# Designing a minibinder against an archaeal helix-turn-helix regulator

A surface crowded with lysine and arginine is difficult to bind: its side chains are flexible and well hydrated, and a partner must make up for the water it displaces. The site considered here, on a helix-turn-helix transcriptional regulator from Candidatus Bathyarchaeota archaeon, mixed such residues with a few aromatic rings across helices, strands and loops.

The target sequence, possibly one domain of the protein: MEENLKKEIVQHITKNLLDIQILRIINKQPTWGYQIKKQIEAMSGLKIRHGALYPLLQKLENKGLITSQKQQQGKRTRKMYTLTEKEKNT

The starting minibinder, 88 residues long: QYEYEVIVIPYEGGNYLEVEKWKDKNGETYLFIEEQYDPNDPNPPPGEEIEYELTEENKPEIIKEIYKEFKDKLSKEALDEIAKMILQ

Structure prediction before any mutation:
């Protein structure tokens, strides 16, 4: 009972604090969107669609907490995310 | 407001592709292709993902690249379905 409750609490916190987990991933190093997705999937045990993840990343960028830089390799593109000075100071 | 479309395209061995098209609030459109392995496979190959930023100008070249990349894995009908999704 207590072990299952602890697991449920951890899962609930992870789902509701997803923004915080994204920030922690990016704080460790500049990170590509796909790598953020895979790390969250590994941590949460849930499959995350790009249409679910990217609005969260855009929300954080609009708040000024992260910024993105596009990189082009041939026809493929990807965004690398880094923390802004605002997030580093808080 | 966010819009997305996902199609799942099975191919040999129980594997499949998930193709996701997503438009952000600024109107930028993205296409993601992720190869998924059979969930019953005890030793799946590493997963890979391809990401494109779609524009009207680059759609024909991206479609060509997808046909070239997946011609040996997908039927023509499946490739045409992806192309239709890109062109919508």
């Amino acid at each position: 009972m207590e072990e299952n409750l602890k697991k449920e609490i951890v899962q609930h916190i992870t789902k509701n604090l997803l923004d915080i987990q994204i920030l922690r991933i990016i704080n460790k190093q500049p990170t590509w969107g796909y790598q953020i997705k895979k790390q969250i999937e590994a941590m949460s045990g849930l499959k995350i669609r790009h249409g679910a993840l990217y609005p969260l990343l855009q929300k954080l960028e609009n708040k000024g907490l992260i910024t993105s830089q596009k990189q082009q390799q041939g026809k493929r593109t990807r965004k690398m995310y880094t923390l802004t000075e605002k997030e580093k100071n808080t | 407001q966010y819009e997305y479309e996902v199609i799942v395209i099975p191919y040999e061995g129980g594997n499949y592709l998930e193709v996701e098209k997503w438009k952000d609030k600024n109107g930028e459109t993205y296409l993601f292709i992720e190869e998924q392995y059979d969930p019953n496979d005890p030793n799946p190959p590493p997963g890979e993902e391809i990401e494109y930023e779609l524009t009207e100008e680059n759609k024909p070249e991206i479609i060509k690249e997808i046909y070239k990349e997946f011609k040996d894995k997908l039927s023509k009908e499946a490739l045409d379905e992806i192309a239709k999704m890109i062109l919508q």

All structures and effects on binding described here were computed by a predictive model, not measured in the laboratory. Each trial mutated the parent sequence, meaning the best design up to that point. The starting design had no reliable placement on the target.

## Trial 1

The binder received tyrosine in place of Phe32 on strand 3, arginine in place of Glu49 on strand 4 and lysine in place of Glu69 on helix 1. No contacts could be assigned to the old residues. The predicted call: worse. The variant also lacked a reliable placement, although replacing acids with bases may have added repulsion from this positively charged site.

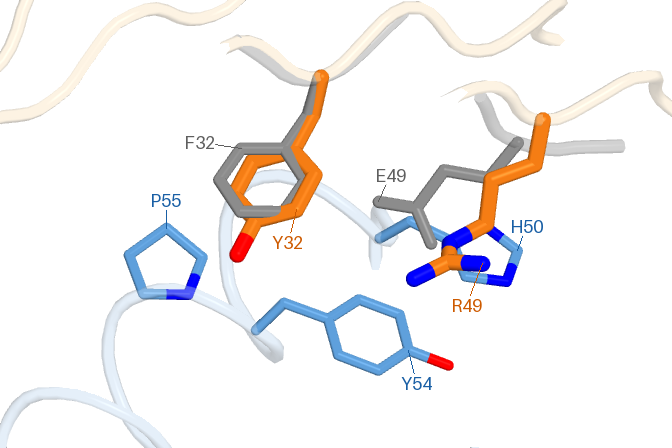
Arginine in place of Glu49 and tyrosine in place of Phe32 near target His50, Tyr54 and Pro55, with the old binder overlaid on the new pose (old side chains gray, new orange, target blue). Here and below, any dashes link polar atoms that lie close in one sampled model; the text goes by what most predictions agree on, which may be fewer bonds.

## Trial 2

Tyrosine in place of Phe32 was next made alone in the starting design. Its predicted effect on the binder: binding down against the parent sequence. No dependable complex emerged, so contacts could not explain why an added hydroxyl was unfavorable.

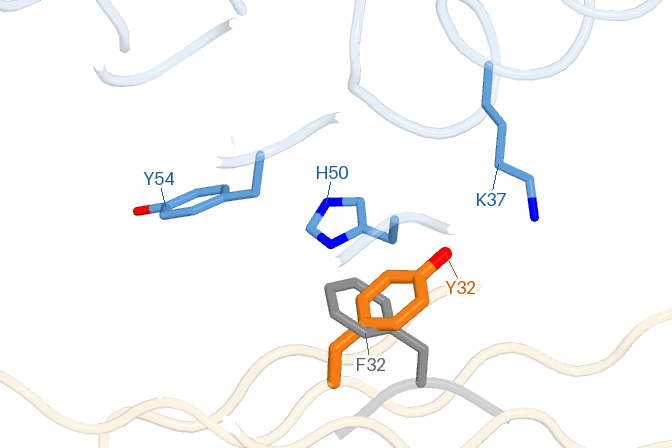
Tyrosine in place of Phe32, with target Lys37, His50 and Tyr54.

## Trial 3

This trial put serine in place of Glu20 on strand 2 and leucine in place of Glu61 on helix 1, neither with known partners. Following these mutations, the binder was expected to hold the target less tightly. Its position stayed uncertain, but losing negative charge may have reduced attraction.

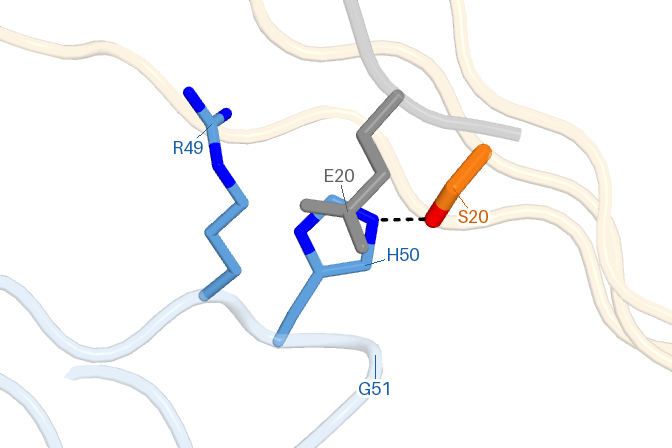
Serine in place of Glu20, with target Arg49, His50 and Gly51.

## Trial 4

Methionine in place of Phe32 exchanged the rigid ring on strand 3 for a flexible nonpolar chain. The modelled interface afterwards was plausibly less stable. Neither version docked convincingly, but hydrophobicity alone seemed insufficient at this position.

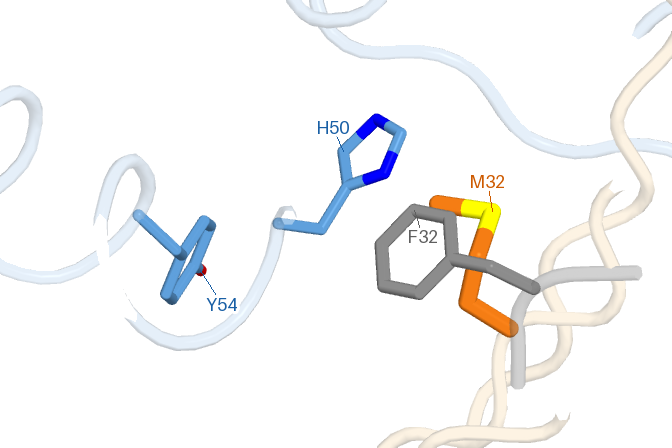
Methionine in place of Phe32, with target His50 and Tyr54.

## Trial 5

Leucine in place of Glu20 and methionine in place of Lys25, a loop residue, removed charges whose partners were unknown. Our model estimated that the pair diminished binding. The complex remained unresolved, and neither mutation could be blamed separately.

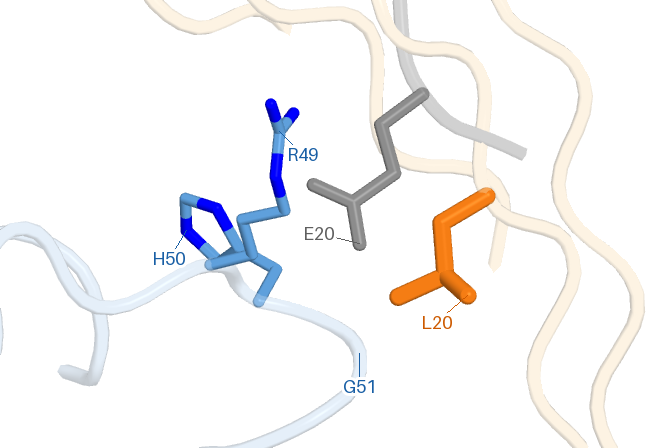
Leucine in place of Glu20, with target Arg49, His50 and Gly51.

## Trial 6

Leucine in place of Phe32 put a branched aliphatic side chain on strand 3. The computed call: worse. Again there were no trustworthy contacts. With tyrosine, methionine and leucine each falling short, the position appeared to prefer a flat ring without a polar substituent.

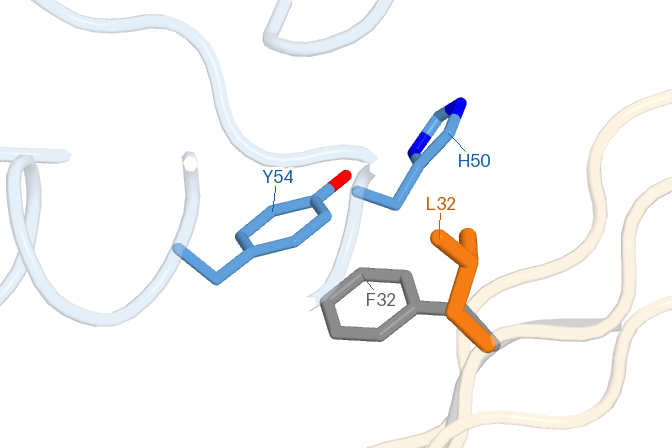
Leucine in place of Phe32 near target His50 and Tyr54, with the old binder overlaid on the new pose.

## Trial 7

Isoleucine in place of Glu18 removed an acid from strand 2, while tryptophan in place of Tyr52 enlarged a ring on strand 4. Neither old residue had assignable contacts. For this binder, predicted binding was down against the parent sequence. Lost charge was one possible cause, but no reliable structure supported it.

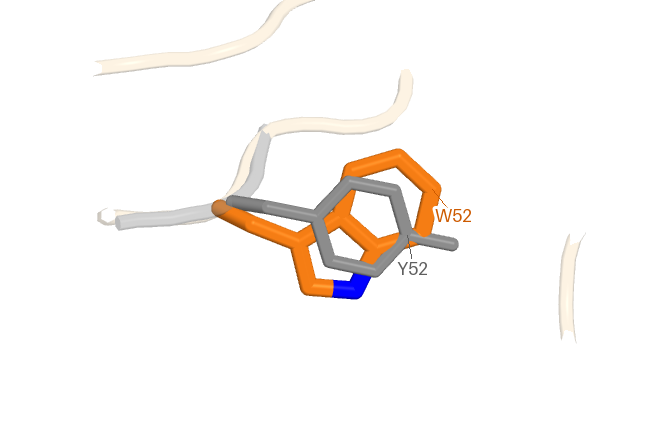
Tryptophan in place of Tyr52, with the old binder overlaid on the new pose and no target residue near enough to draw.

## Trial 8

Phenylalanine in place of Tyr30 removed a hydroxyl from a strand 3 residue with no established partners. Following this mutation, the binder was predicted to bind about as tightly as the parent sequence, which was retained. Phe30 made no persistent contact with the target, and the hydroxyl seemed to matter little.

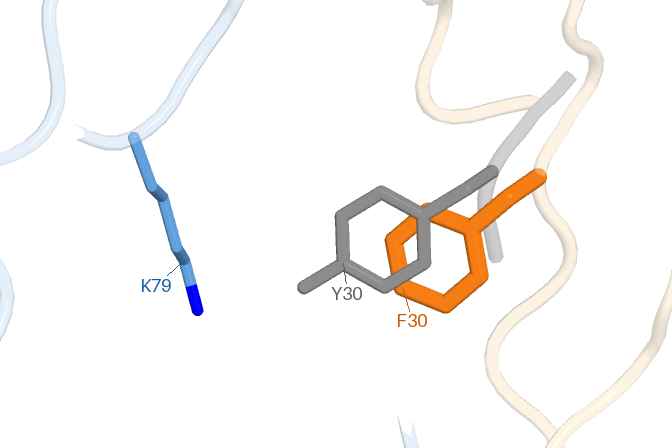
Phenylalanine in place of Tyr30, with target Lys79.

## Trial 9

Methionine in place of Phe32 was combined with alanine in place of Glu34, both on strand 3 of the still unplaced starting design. The computed interface was plausibly less stable, and its geometry remained uncertain. Since the methionine had been unfavorable alone, the alanine's share was unclear.

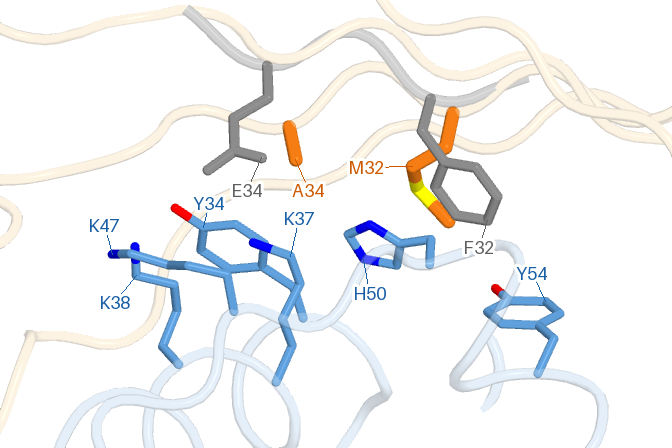
Alanine in place of Glu34 and methionine in place of Phe32, with target Tyr34, Lys37, Lys38, His50 and Tyr54.

## Trial 10

Tryptophan in place of Tyr30 put a larger ring system on strand 3, where the tyrosine had no defined contacts. Our model estimated that this mutation greatly boosted binding, and the variant became the parent sequence.

The binder now had a credible placement, with Trp30 lying against target Lys70, Thr77 and Lys79. Lysine carries a long hydrocarbon stem beneath its charge, which an aromatic face can cover. The broad indole probably bridged these side chains in a way that the smaller rings of tyrosine and phenylalanine could not.

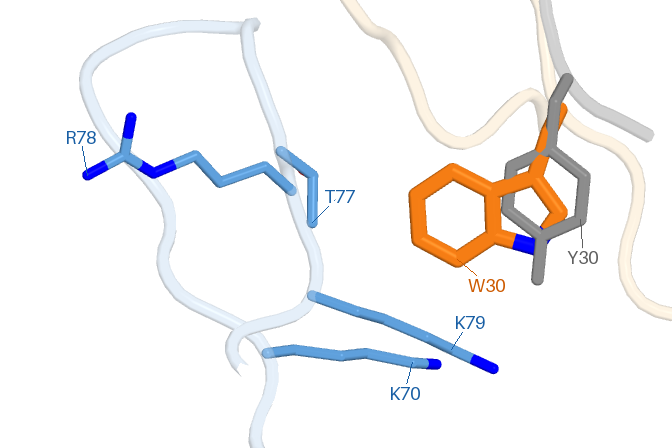
Tryptophan in place of Tyr30, with target Lys70, Thr77, Arg78 and Lys79.

## Trial 11

The mutations were phenylalanine in place of Tyr2 and tyrosine in place of Asp24. Tyr2, in a loop, had rested on target Pro55, and Asp24, on strand 2, had hydrogen-bonded to target Gln58. The predicted call: worse.

Phe2 only grazed the proline, and Tyr24 lay against target Tyr54 without the old hydrogen bond. Binder Glu20 gained a salt bridge to target Arg49 but lost its bond to the backbone of target His50. The new contacts apparently did not repay those lost.

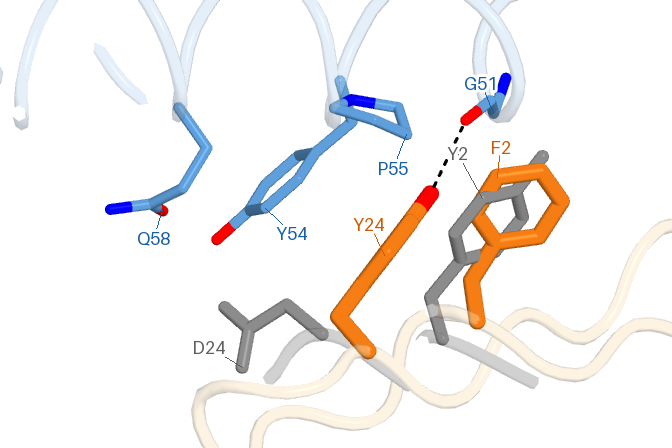
Tyrosine in place of Asp24 and phenylalanine in place of Tyr2, with target Gly51, Tyr54, Pro55 and Gln58.

## Trial 12

Leucine in place of Glu53 on strand 4 came with aspartate in place of Glu61 on helix 1. Glu53 had formed a salt bridge with target Lys70 and touched target Thr77, while Glu61 had leaned on target Lys75. The predicted effect on the binder: binding up against the parent sequence. Both mutations were carried forward.

Leu53 nestled against target Lys70 and Thr77, and Asp61 kept its predecessor's contact. Binder Lys25 gained a backbone hydrogen bond to target Gln58, although binder Glu28 lost its salt bridge to target Lys79. Leucine may have extended the nonpolar patch around Trp30, but it was never tested alone.

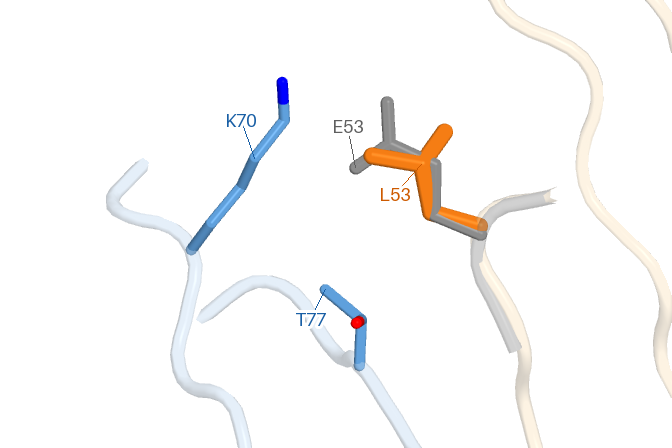
Leucine in place of Glu53, with target Lys70 and Thr77.

## Trial 13

The binder received aspartate in place of Glu20, isoleucine in place of Lys25 and methionine in place of Asn26. Glu20 had touched target Arg49 and hydrogen-bonded to the target's His50 side chain and His50 and Gly51 backbone. In the loop, the Lys25 backbone had bonded to target Gln58, which Asn26 merely brushed. Following these mutations, the binder was expected to bind far less tightly.

Asp20 still held target His50 but lost the backbone bonds, and the loop's hydrogen bond also vanished. The shorter acid probably lacked reach, though the loop mutations may have shared the cost.

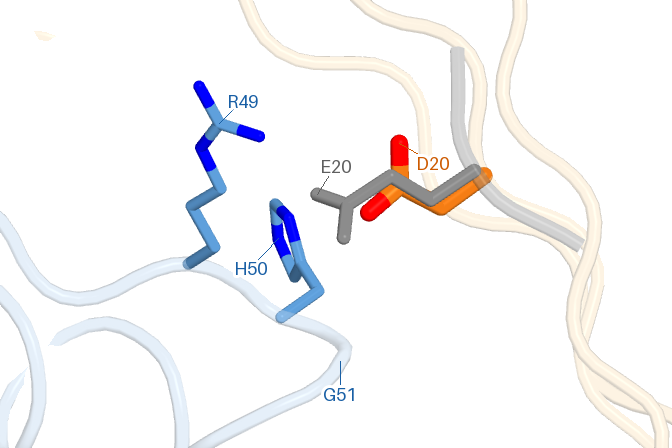
Aspartate in place of Glu20, with target Arg49, His50 and Gly51.

## Trial 14

Tryptophan in place of Glu20 was paired with methionine in place of Phe32. Glu20 had bonded to the target backbone, and Phe32 had sat against target His50 and Tyr54. The modelled interface afterwards was plausibly far less stable.

Trp20 covered target His50 and Gly51 without hydrogen bonding, and Met32 no longer reached target Tyr54. Bulk seemed a poor substitute for a carboxylate, although the methionine was already an apparent liability.

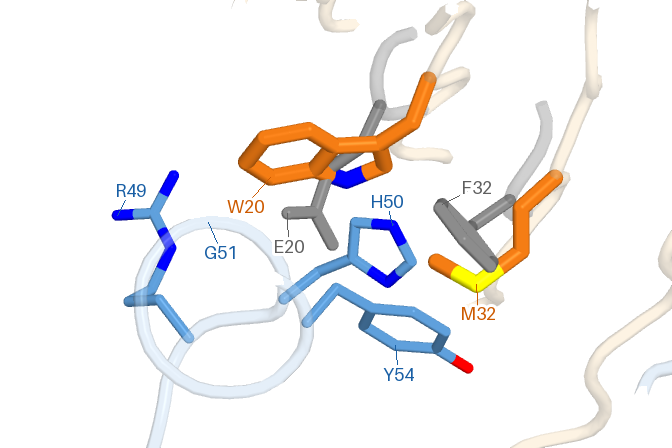
Tryptophan in place of Glu20 and methionine in place of Phe32, with target Arg49, His50, Gly51 and Tyr54.

## Trial 15

This trial put aspartate in place of Glu18, leucine in place of Phe32 and arginine in place of Ile62. Glu18 had formed salt bridges with target Lys47 and Arg49, Phe32 had met target His50 and Tyr54, and Ile62 on helix 1 had skimmed target Lys75. Our model estimated that the combination sharply diminished binding.

The binder lost its reliable placement altogether. A shortened acid, a missing ring and a positive charge near a target lysine could each have contributed.

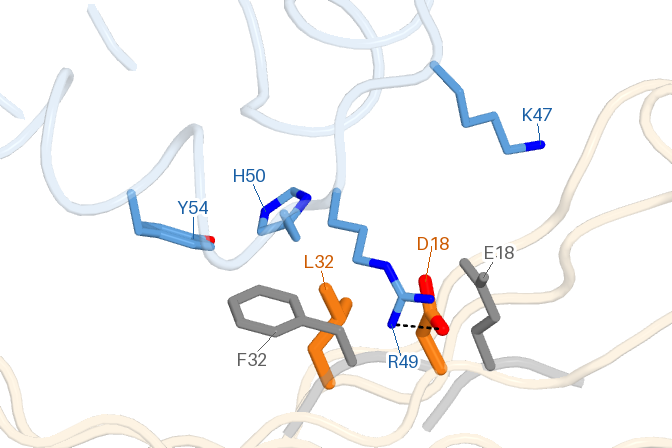
Aspartate in place of Glu18 and leucine in place of Phe32, with target Lys47, Arg49, His50 and Tyr54.

## Trial 16

The mutations were methionine in place of Tyr2, isoleucine in place of Trp22 and histidine in place of Gln36. Trp22 on strand 2 had covered target Tyr54, Pro55 and Gln58. Tyr2 had only brushed the latter two, as Gln36 on strand 3 had brushed target Lys47. The computed call: better, and all three entered the parent sequence.

Met2 settled against target Tyr54 and Pro55, Ile22 met target His50 and Tyr54, and His36 stayed peripheral. Binder Asp24 gained a hydrogen bond to target Tyr54, while binder Lys25 released target Gln58 and binder Glu20 lost its bond to the target His50 side chain. Smaller nonpolar residues may have fitted more closely around the target tyrosine, though no single mutation could be credited.

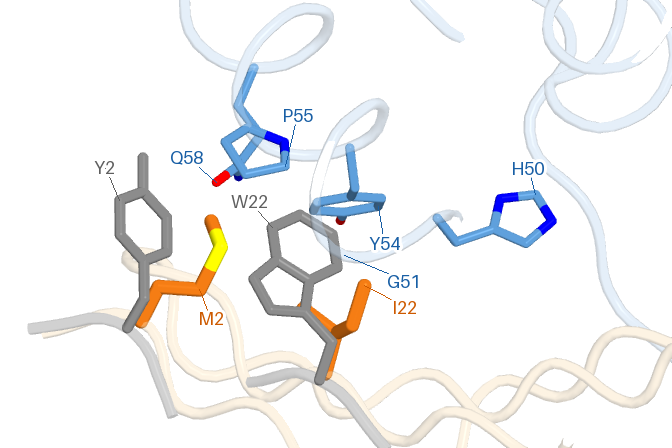
Isoleucine in place of Trp22 and methionine in place of Tyr2, with target His50, Gly51, Tyr54, Pro55 and Gln58.

## Trial 17

The binder received glutamine in place of Glu18, arginine in place of Asp24 and aspartate in place of Glu48. Glu18 had paired with target Lys47 and Arg49, Asp24 had hydrogen-bonded to target Tyr54 and Gln58, and Glu48 on strand 4 had scarcely reached target Tyr34. For this binder, predicted binding was far down against the parent sequence.

No dependable complex remained. Neutralizing one interface acid and reversing another's charge probably undermined attraction to the basic site.

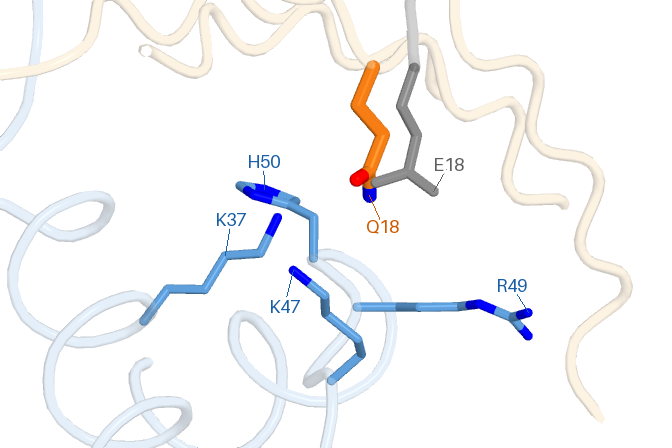
Glutamine in place of Glu18, with target Lys37, Lys47, Arg49 and His50.

## Trial 18

Aspartate in place of Glu34 accompanied alanine in place of Glu51. Binder Glu34 had touched target Tyr34 and formed salt bridges with target Lys37 and Lys38. Glu51 on strand 4 had lain against target Arg78 and bonded, backbone to backbone, with target Thr77. Following these mutations, the binder was predicted to bind less tightly.

Asp34 kept the bridge to target Lys37 and bonded to target His50, but lost its other partners. Ala51 retained only the backbone bond, and binder Glu18 lost its bridge to target Lys47. Reduced reach at either position was a likely cause.

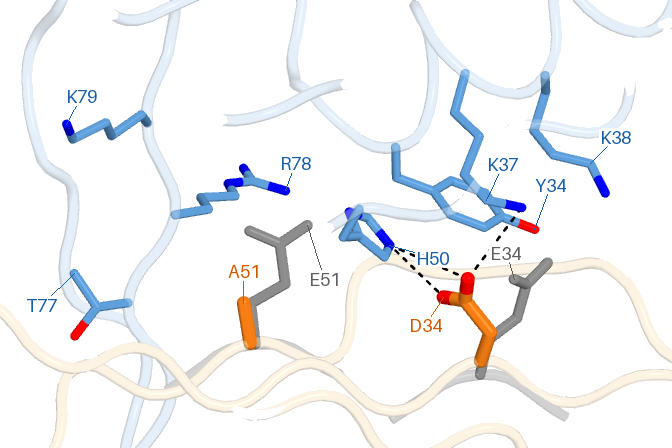
Alanine in place of Glu51 and aspartate in place of Glu34, with target Tyr34, Lys37, Lys38, His50, Thr77 and Arg78.

## Trial 19

Histidine in place of Met2 was paired with tyrosine in place of Glu51. Met2 had rested on target Tyr54 and Pro55, and the Glu51 side chain on target Arg78. The predicted interface afterwards was plausibly far less stable.

His2 kept the proline contact and bonded to target Gln58 but left target Tyr54. Tyr51 preserved the backbone bond while shifting its packing to target Thr77, and binder Glu69 lost its salt bridge to target Arg76. Poorer nonpolar cover and the loss of an acid near the arginines may both have mattered.

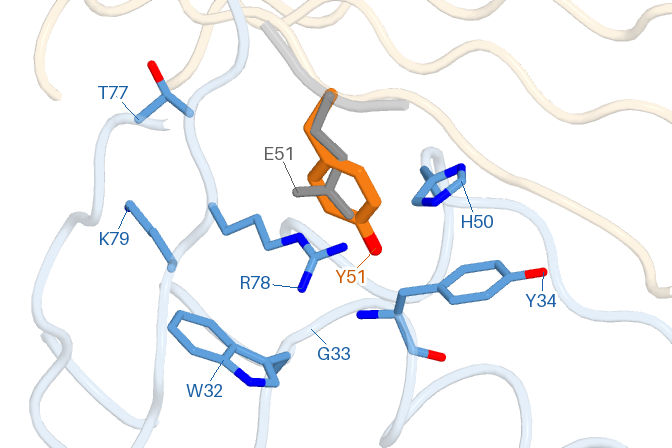
Tyrosine in place of Glu51, with target residues including Tyr34, His50, Thr77, Arg78 and Lys79.

## The resulting design

The best design came from trial 16 and was predicted to be far better than the start, with a confidently modelled interface. Its new residues were Met2, Ile22, Trp30, His36, Leu53 and Asp61.

Its sequence: QMEYEVIVIPYEGGNYLEVEKIKDKNGETWLFIEEHYDPNDPNPPPGEEIEYLLTEENKPDIIKEIYKEFKDKLSKEALDEIAKMILQ

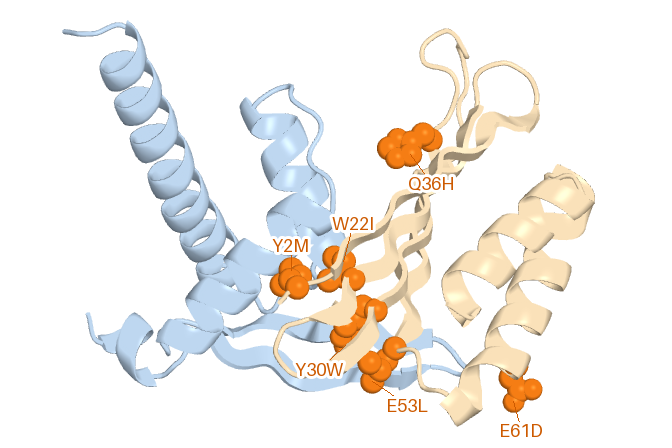
The whole final complex, with the target pale blue, the binder pale orange and side chains differing from the start as orange spheres.

## What this target wants from a binder

The predictions favored a nonpolar center on the binder's sheet, ringed by acids. Tryptophan at position 30 had the clearest support, covering target Lys70, Thr77 and Lys79 and ultimately hydrogen-bonding to target Tyr54. Phenylalanine at 32, against target His50 and Tyr54, outperformed every replacement tried. Medium-sized nonpolar residues at 2, 22 and 53 completed the patch, though their support came from combined mutations.

Around this center, the models favored long acids on the binder: Glu18 for target Lys47 and Arg49, Glu20 for the target backbone at His50 and Gly51, and Glu34 for target Lys37 and Lys38. Binder Asp24 bonded to target Tyr54 and Gln58, Glu49 to target His50, and the Glu51 backbone to target Thr77, while binder Glu65 and Glu69 paired with target Arg76.

The predictions generally disfavored combinations that shortened, neutralized or reversed these acids, or added positive charge facing the site. Not every acid was essential, however: the design that traded a salt bridge at position 53 for leucine packing, while shortening the acid at 61, was predicted to bind better.